The target is the biofilm growth-associated repressor from Alphaproteobacteria.

Target sequence: MTDTAALPIAALQERADSVAARLSLLANAKRLLILCELAKGERSVGALQAAVDLSQSALSQHLARLREADMVATRRVAQTIYYRLGDPETEALMTALYDIFCKEP

Starting minibinder: SNPIVKIIKYFTILLKALAKGASDKEIEDLVDDIVDELKNDPDMTDSLIEGFLRLFNWLSKLL

Predicted starting complex, target first:
């Protein structure tokens, strides 16, 4: 059994603050869709653009904000840049959101 | 409108209250208030409101 009742209040506060910061970036319809797509697997920029119906410049701005927050990371294969979820905390959060809200089309 | 984004915004408010040291009672009261607001929103289904509660339970297991 996990003993979360014994965690120091400061540690609990820090984890909640970290999760809240990530969720604040998800409180935008287009960024939510981008991260939902990436929860399914790595995506090229072109595939993301098609999925979220954004101009290249608007998509780039959203991706930049997500990169700055370490919520996404990149991998280059030849002339193509692929995006993926960037850290384990973001992966866990998106898996939970996908399982609760996105899994049943 | 996007009801999932609304749920994320409410959950963010909940987490910020927790991060600022809200008591268990204050968190319970806030969750009750959020659920009441979601039930009054015509874009919210019972499934989506349950999703909010499942997200809260997920966080409780994580912490």
């Amino acid at each position: 059994m996990t003993d979360t009742a014994a965690l120091p209040i400061a540690a609990l506060q820090e984890r909640a603050d970290s999760v809240a910061a990530r969720l604040s970036l998800l409180a935008n319809a287009k960024r939510l869709l981008i991260l939902c797509e990436l929860a399914k697997g790595e995506r090229s920029v072109g595939a993301l653009q098609a999925a979220v119906d954004l101009s290249q410049s608007a998509l780039s701005q959203h991706l930049a904000r997500l990169r700055e927050a370490d919520m996404v990371a990149t991998r280059r294969v030849a002339q193509t840049i692929y995006y993926r979820l960037g850290d384990p905390e973001t992966e866990a959060l998106m898996t939970a959101l996908y399982d609760i809200f996105c899994k049943e089309p | 409108s996007n009801p999932i984004v609304k749920i994320i915004k409410y959950f963010t408010i909940l987490l910020k209250a927790l991060a600022k040291g809200a008591s268990d009672k204050e968190i319970e009261d806030l969750v009750d208030d959020i659920v009441d607001e979601l039930k009054n929103d015509p874009d919210m289904t019972d499934s989506l409101i349950e999703g909010f509660l499942r997200l809260f339970n997920w966080l409780s297991k994580l912490l």

All structures and binding outcomes here are computed, not measured.

Trial 1 is I8L+F11L. In the binder's first helix, I8 lies against target L23, L26, A27 and L32, and F11 against target L23. Predicted target engagement is greatly improved over the starting design, and the variant becomes the baseline. L8 keeps target L26 and A27, while L11 only grazes L23. Binder T12 gains a hydrogen bond to the backbone of target S24, and the backbone of binder L62 gains one to target R15. Less bulk may let the helix settle better, though the mutations are not separated here.

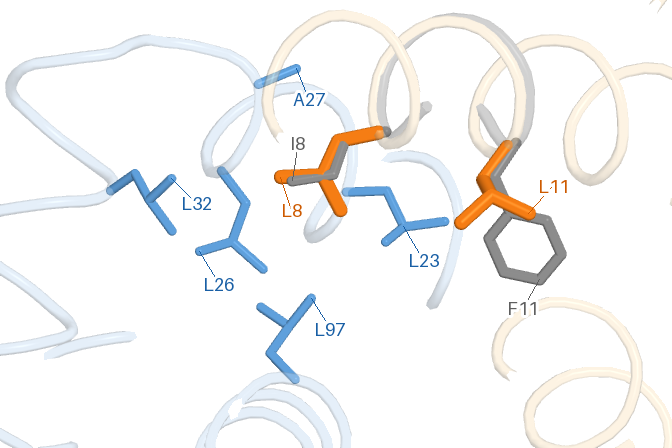
I8L+F11L near target L23, L26, A27, L32 and L97, with old side chains gray, new ones orange and target residues blue. Throughout, dashed lines are the polar contacts of just the one model drawn; only those that persist from model to model count as bonds in the text.

Trial 2 is L8M, replacing a leucine that contacts target L26 and A27. Predicted binding goes down, so L8 stays. M8 keeps those contacts and reaches target L97, but ordering a flexible methionine may cost more than the extra reach returns.

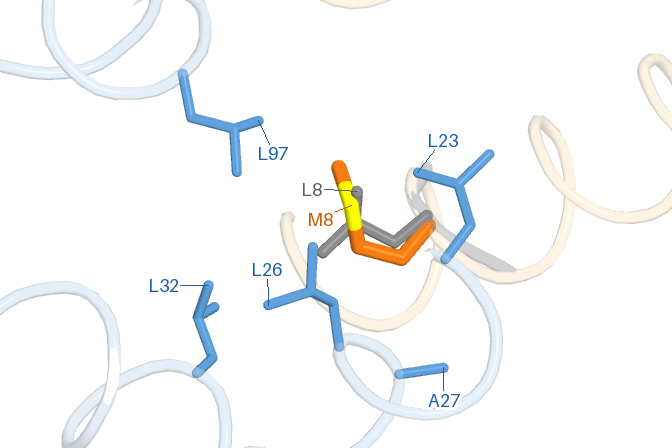
L8M near target L23, L26, A27, L32 and L97.

Trial 3 is K16F+F52V. Binder K16 brushes target A20, and F52, in the third helix, brushes target F101. The modelled variant binds far less favorably than the baseline and is dropped. It cannot be placed reliably on the target, so no contacts explain the loss.

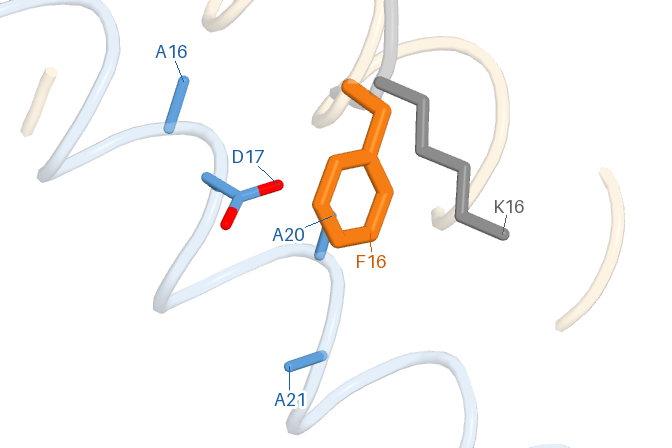
K16F, superimposed on the baseline pose, near target A16, D17, A20 and A21.

Trial 4 is N2G+L18P. Binder loop residue N2 lightly touches target L32, as L18 does target Q13 and A16. Predicted engagement is sharply reduced, and the baseline stands. Neither new residue holds a stable contact, and binder L15 and A19 lose target A16. Proline plausibly distorts the first helix, although N2G may contribute.

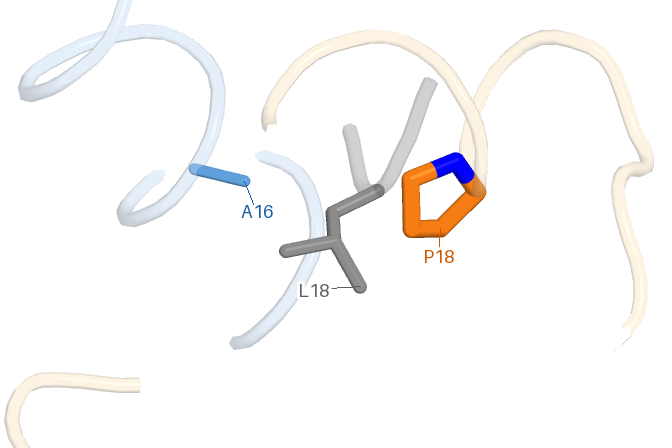
L18P near target A16.

Trial 5 is A19N+L55M. Binder A19 rests on target A16 and D17, and L55 on target I100. Computed binding falls, and neither mutation is kept. N19 hydrogen-bonds to target D17 and the A16 backbone, while M55 adds target A96 and L97. However, binder T12 loses its hydrogen bond and L15 loses target A16 and L23, suggesting that local gains come at the expense of the first helix's fit.

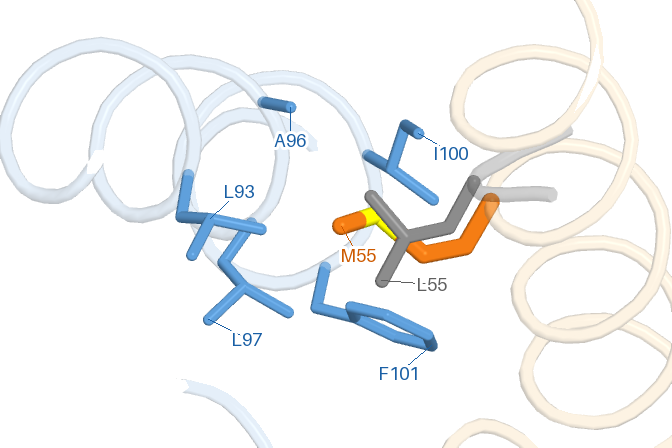
L55M near target L93, A96, L97, I100 and F101.

Trial 6 is T12I+R54N. Binder T12 hydrogen-bonds to the backbone of target S24, and R54 leans on target I100. In the modelled complex, the variant binds less favorably, so the baseline is unchanged. I12 contacts target L23 and S24, and N54 retains I100. Isoleucine lacks the hydroxyl for the hydrogen bond, which may explain part of the decline.

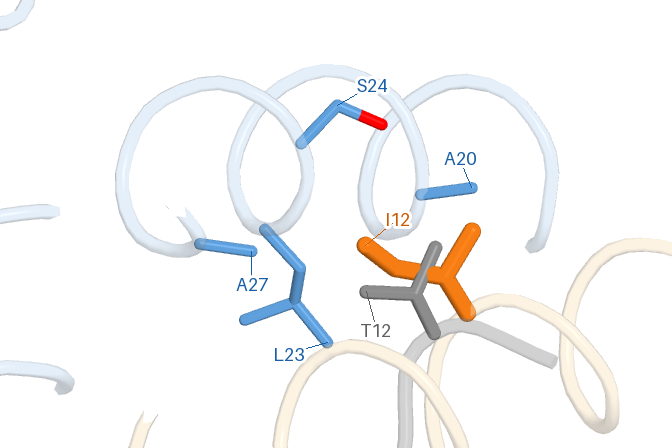
T12I near target A20, L23, S24 and A27.

Trial 7 is S60L, at a third-helix position with no consistent target contact. Predicted engagement improves, and S60L joins the baseline. L60 also stays off the target, but binder L63 gains contact with target L12. The effect is probably indirect: leucine favors helices more than serine does and may steady the binder's C-terminal end.

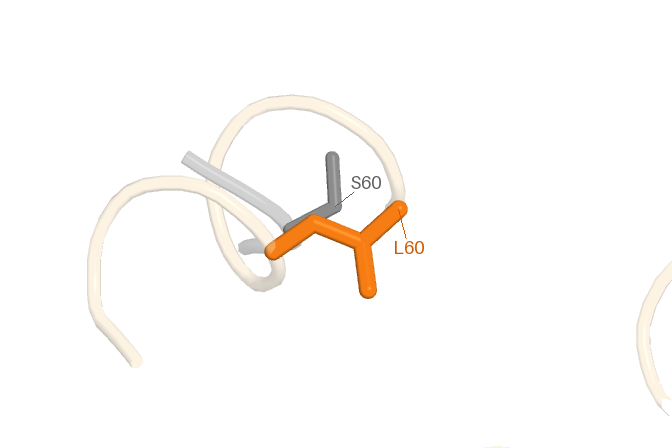
S60L, with no target residue close enough to draw.

Trial 8 is L15F+L62R. Binder L15 sits among target A16, V19, A20 and L23, and the L62 backbone hydrogen-bonds to target R15. Predicted binding goes up, and both mutations carry forward. F15 keeps the same partners, R62 only skims target A92 without that hydrogen bond, and binder L59 now meets target L23. The ring may cover this hydrophobic patch more fully, but neither mutation can take sole credit.

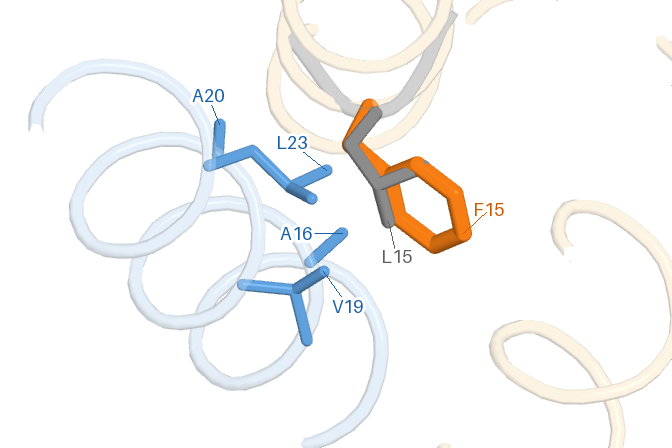
L15F near target A16, V19, A20 and L23.

Trial 9 is T12W+L63D. Binder T12 bonds to the backbone of target S24, and the terminal L63 lies against target R15 and A16. The variant is modelled to bind less favorably and is set aside. W12 touches target A20 and S24 without the hydrogen bond, and D63 hardly reaches target R15 despite their opposite charges. Losing either the polar anchor or the terminal packing could be responsible.

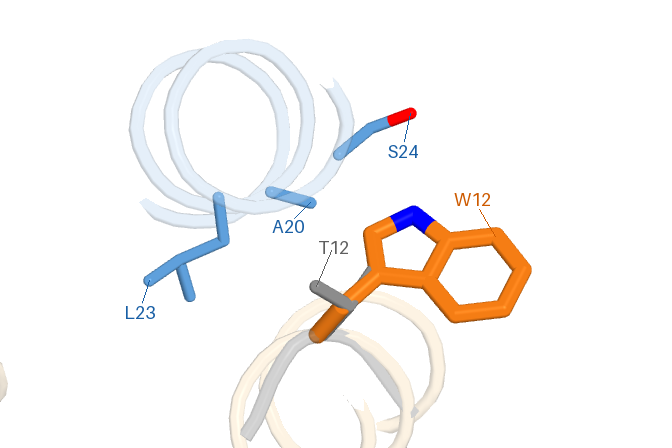
T12W near target A20, L23 and S24.

Trial 10 is K16F alone, replacing the lysine that brushes target A20. Predicted engagement is comparable to the baseline, which keeps K16. F16 sits more firmly on target A20, apparently to little benefit. This mutation is therefore tolerated, at least in the present background.

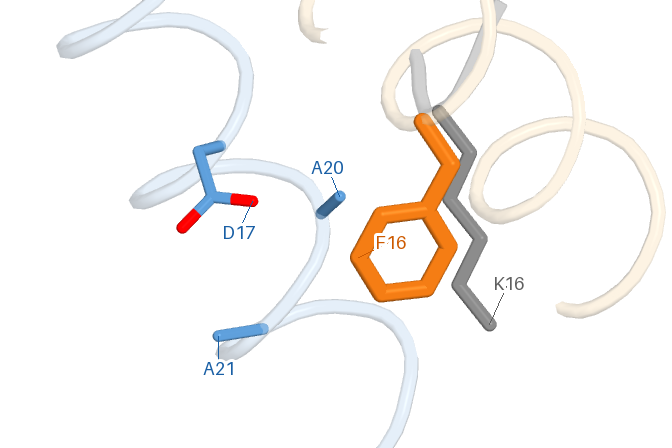
K16F near target D17, A20 and A21.

Trial 11 is I4H. Binder I4 contacts target L32 and F101. Computed binding stays about level, and I4 remains. H4 keeps target F101 and loses L32, suggesting that this position near the start of the helix need not reach both.

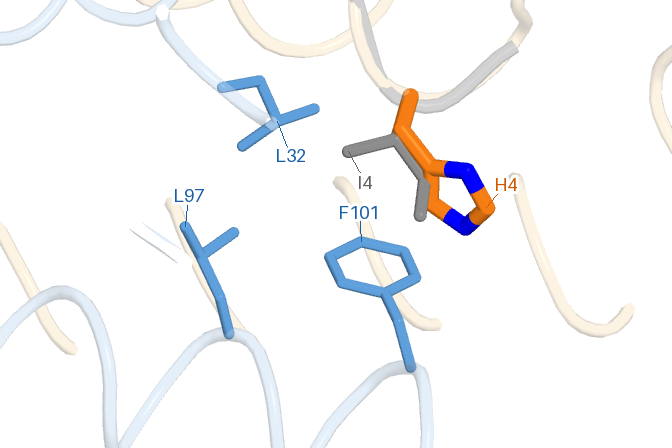
I4H near target L32, L97 and F101.

Trial 12 is W58F+L63F. Binder W58 covers target A92, L93 and A96, while L63 contacts target R15 and A16. The modelled variant binds less favorably than the baseline and is not kept. F58 loses target L93, and F63 shifts to target V19 and E89. Either the smaller ring at 58 or the displaced terminal side chain could account for this.

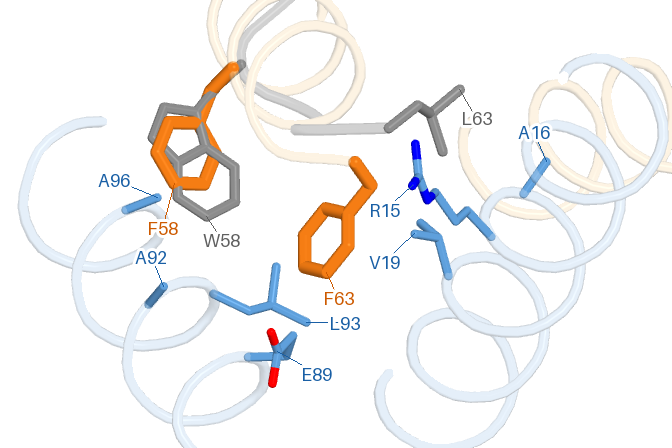
W58F+L63F near target R15, A16, V19, E89, A92, L93 and A96.

Trial 13 is L8F+A19G. Binder L8 now touches target L26, A27 and L32, and A19 touches target A16 and D17. The predicted effect on engagement is negligible, so the baseline holds. F8 trades target L32 for L23 and L97, while G19 makes only faint contacts. Both mutations may be neutral, or their effects may cancel.

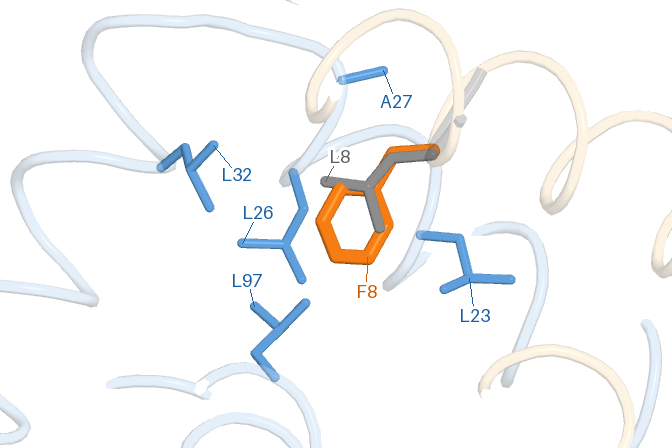
L8F near target L23, L26, A27, L32 and L97.

Trial 14 is L63W, replacing the leucine against target R15 and A16. Predicted binding drops, and L63 stays. W63 keeps those partners and adds target V19, so the contacts alone do not explain the result. A large ring may simply fit poorly here.

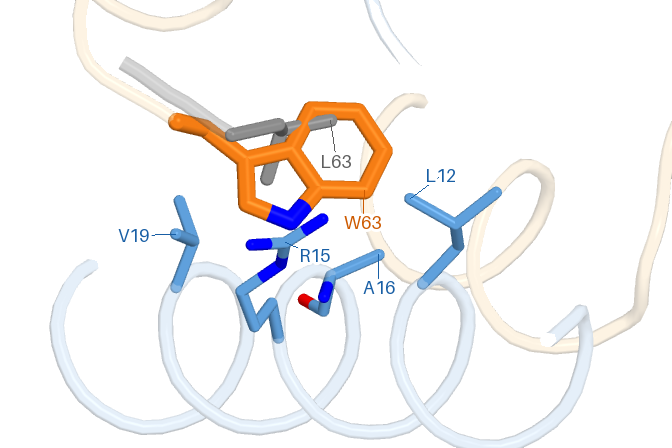
L63W near target L12, R15, A16 and V19.

Trial 15 is W58F alone, changing the ring that covers target A92, L93 and A96. In the modelled complex, the variant binds about as favorably as the baseline, which retains W58. F58 again loses target L93, while binder L11, L55 and L59 pick up target L23, L97 and V19, respectively. This points to L63F as the likelier liability in trial 12.

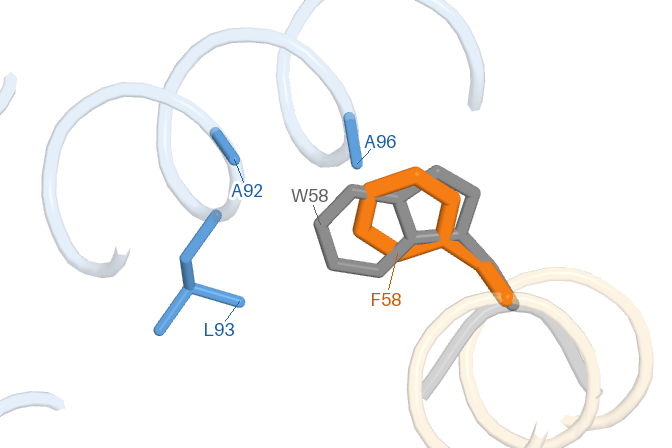
W58F near target A92, L93 and A96.

Trial 16 is L59Y. Binder L59 rests against target L23. Predicted engagement is reduced, and the mutation is dropped. Y59 extends to target V19 and L93 as well, but it may crowd the interface or bury its hydroxyl among nonpolar side chains.

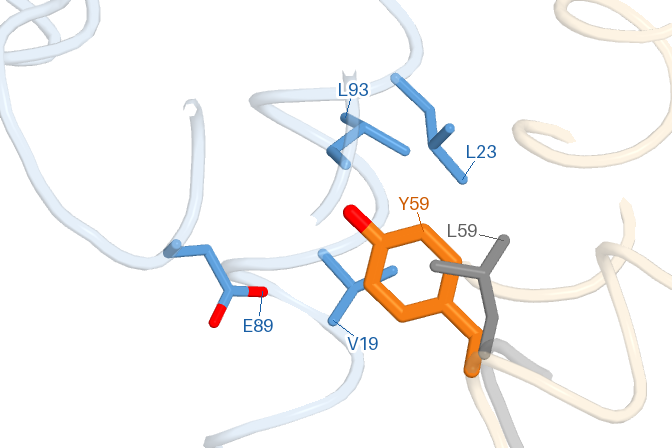
L59Y near target V19, L23, E89 and L93.

Trial 17 is L59I, at the same contact with target L23. Computed binding hardly moves, and L59 remains. I59 keeps target L23 and adds V19, while binder F15 loses target A16. An aliphatic side chain of leucine's size seems to suit this site better than tyrosine does.

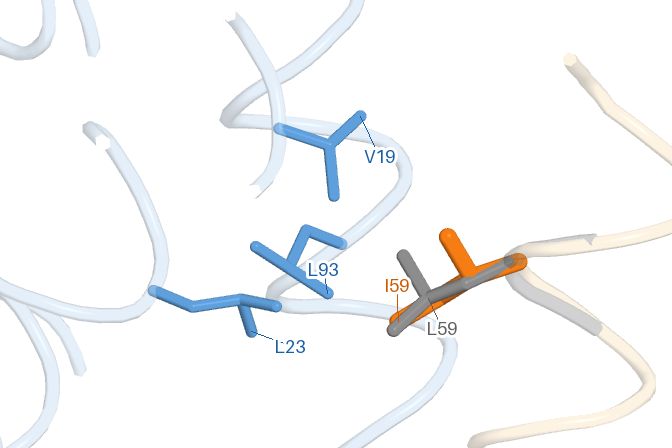
L59I near target V19, L23 and L93.

Trial 18 is L18I+F52V. Binder L18 grazes target Q13 and A16, and F52 grazes target F101. The variant is modelled to bind about as well as the baseline and does not replace it. I18 settles against target A16, while V52 remains marginal. Since K16F and F52V are each tolerated in separate trials, the loss in trial 3 may reflect their combination or the earlier background.

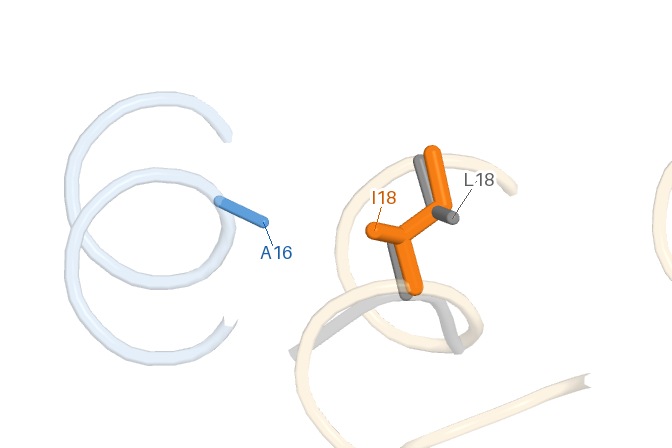
L18I near target A16.

Trial 19 is L8I, restoring the starting residue where leucine contacts target L26, A27 and L32. Predicted engagement is comparable, and L8 stays. I8 exchanges target L32 for L23. The two isomers appear interchangeable, suggesting that F11L drives the gain in trial 1, although the background has since changed.

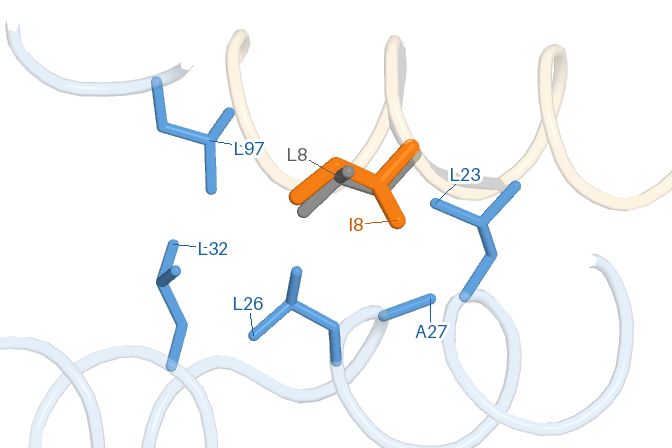
L8I near target L23, L26, A27, L32 and L97.

The best design overall comes from trial 8 and carries I8L+F11L+L15F+S60L+L62R. It is predicted to bind far better than the start, with a confidently modelled interface.

Final sequence: SNPIVKILKYLTILFKALAKGASDKEIEDLVDDIVDELKNDPDMTDSLIEGFLRLFNWLLKRL

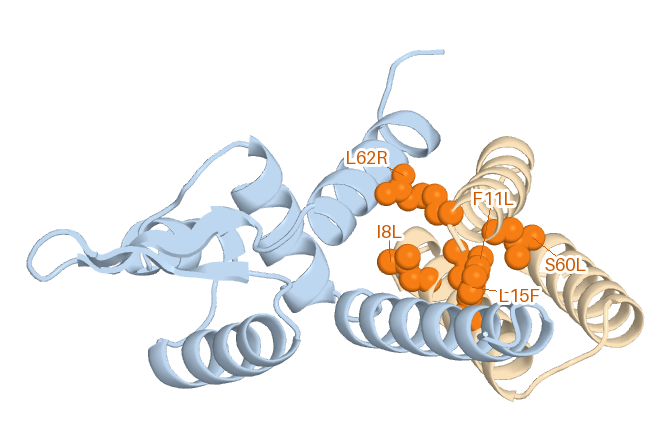
The final complex, with the target pale blue, the binder pale orange and side chains that differ from the start as orange spheres.

The predictions favor a mostly hydrophobic face built from the binder's first and third helices. On the first, position 8 takes leucine or isoleucine against target L26 and A27, and position 11 appears to prefer leucine to phenylalanine. T12 supplies a hydrogen bond to the backbone of target S24, F15 (tested only alongside R62) covers target A16, V19, A20 and L23, and a small residue at 19 fits beside target A16 and D17. Binder I4, I7 and L48 gather around target F101.

On the third helix, R54 and L55 meet target I100. The predictions favor tryptophan or phenylalanine at 58 over target A92 and A96, leucine or isoleucine at 59 against target L23, and leucine at the noncontacting position 60. The terminal position 63 does best with leucine beside target R15 and A16.

They disfavor methionine at binder position 8, tyrosine at 59 and aromatic rings at 63. Paired mutations also caution against proline at 18 and against replacing T12. Throughout, reaching more target residues does not by itself improve predicted binding.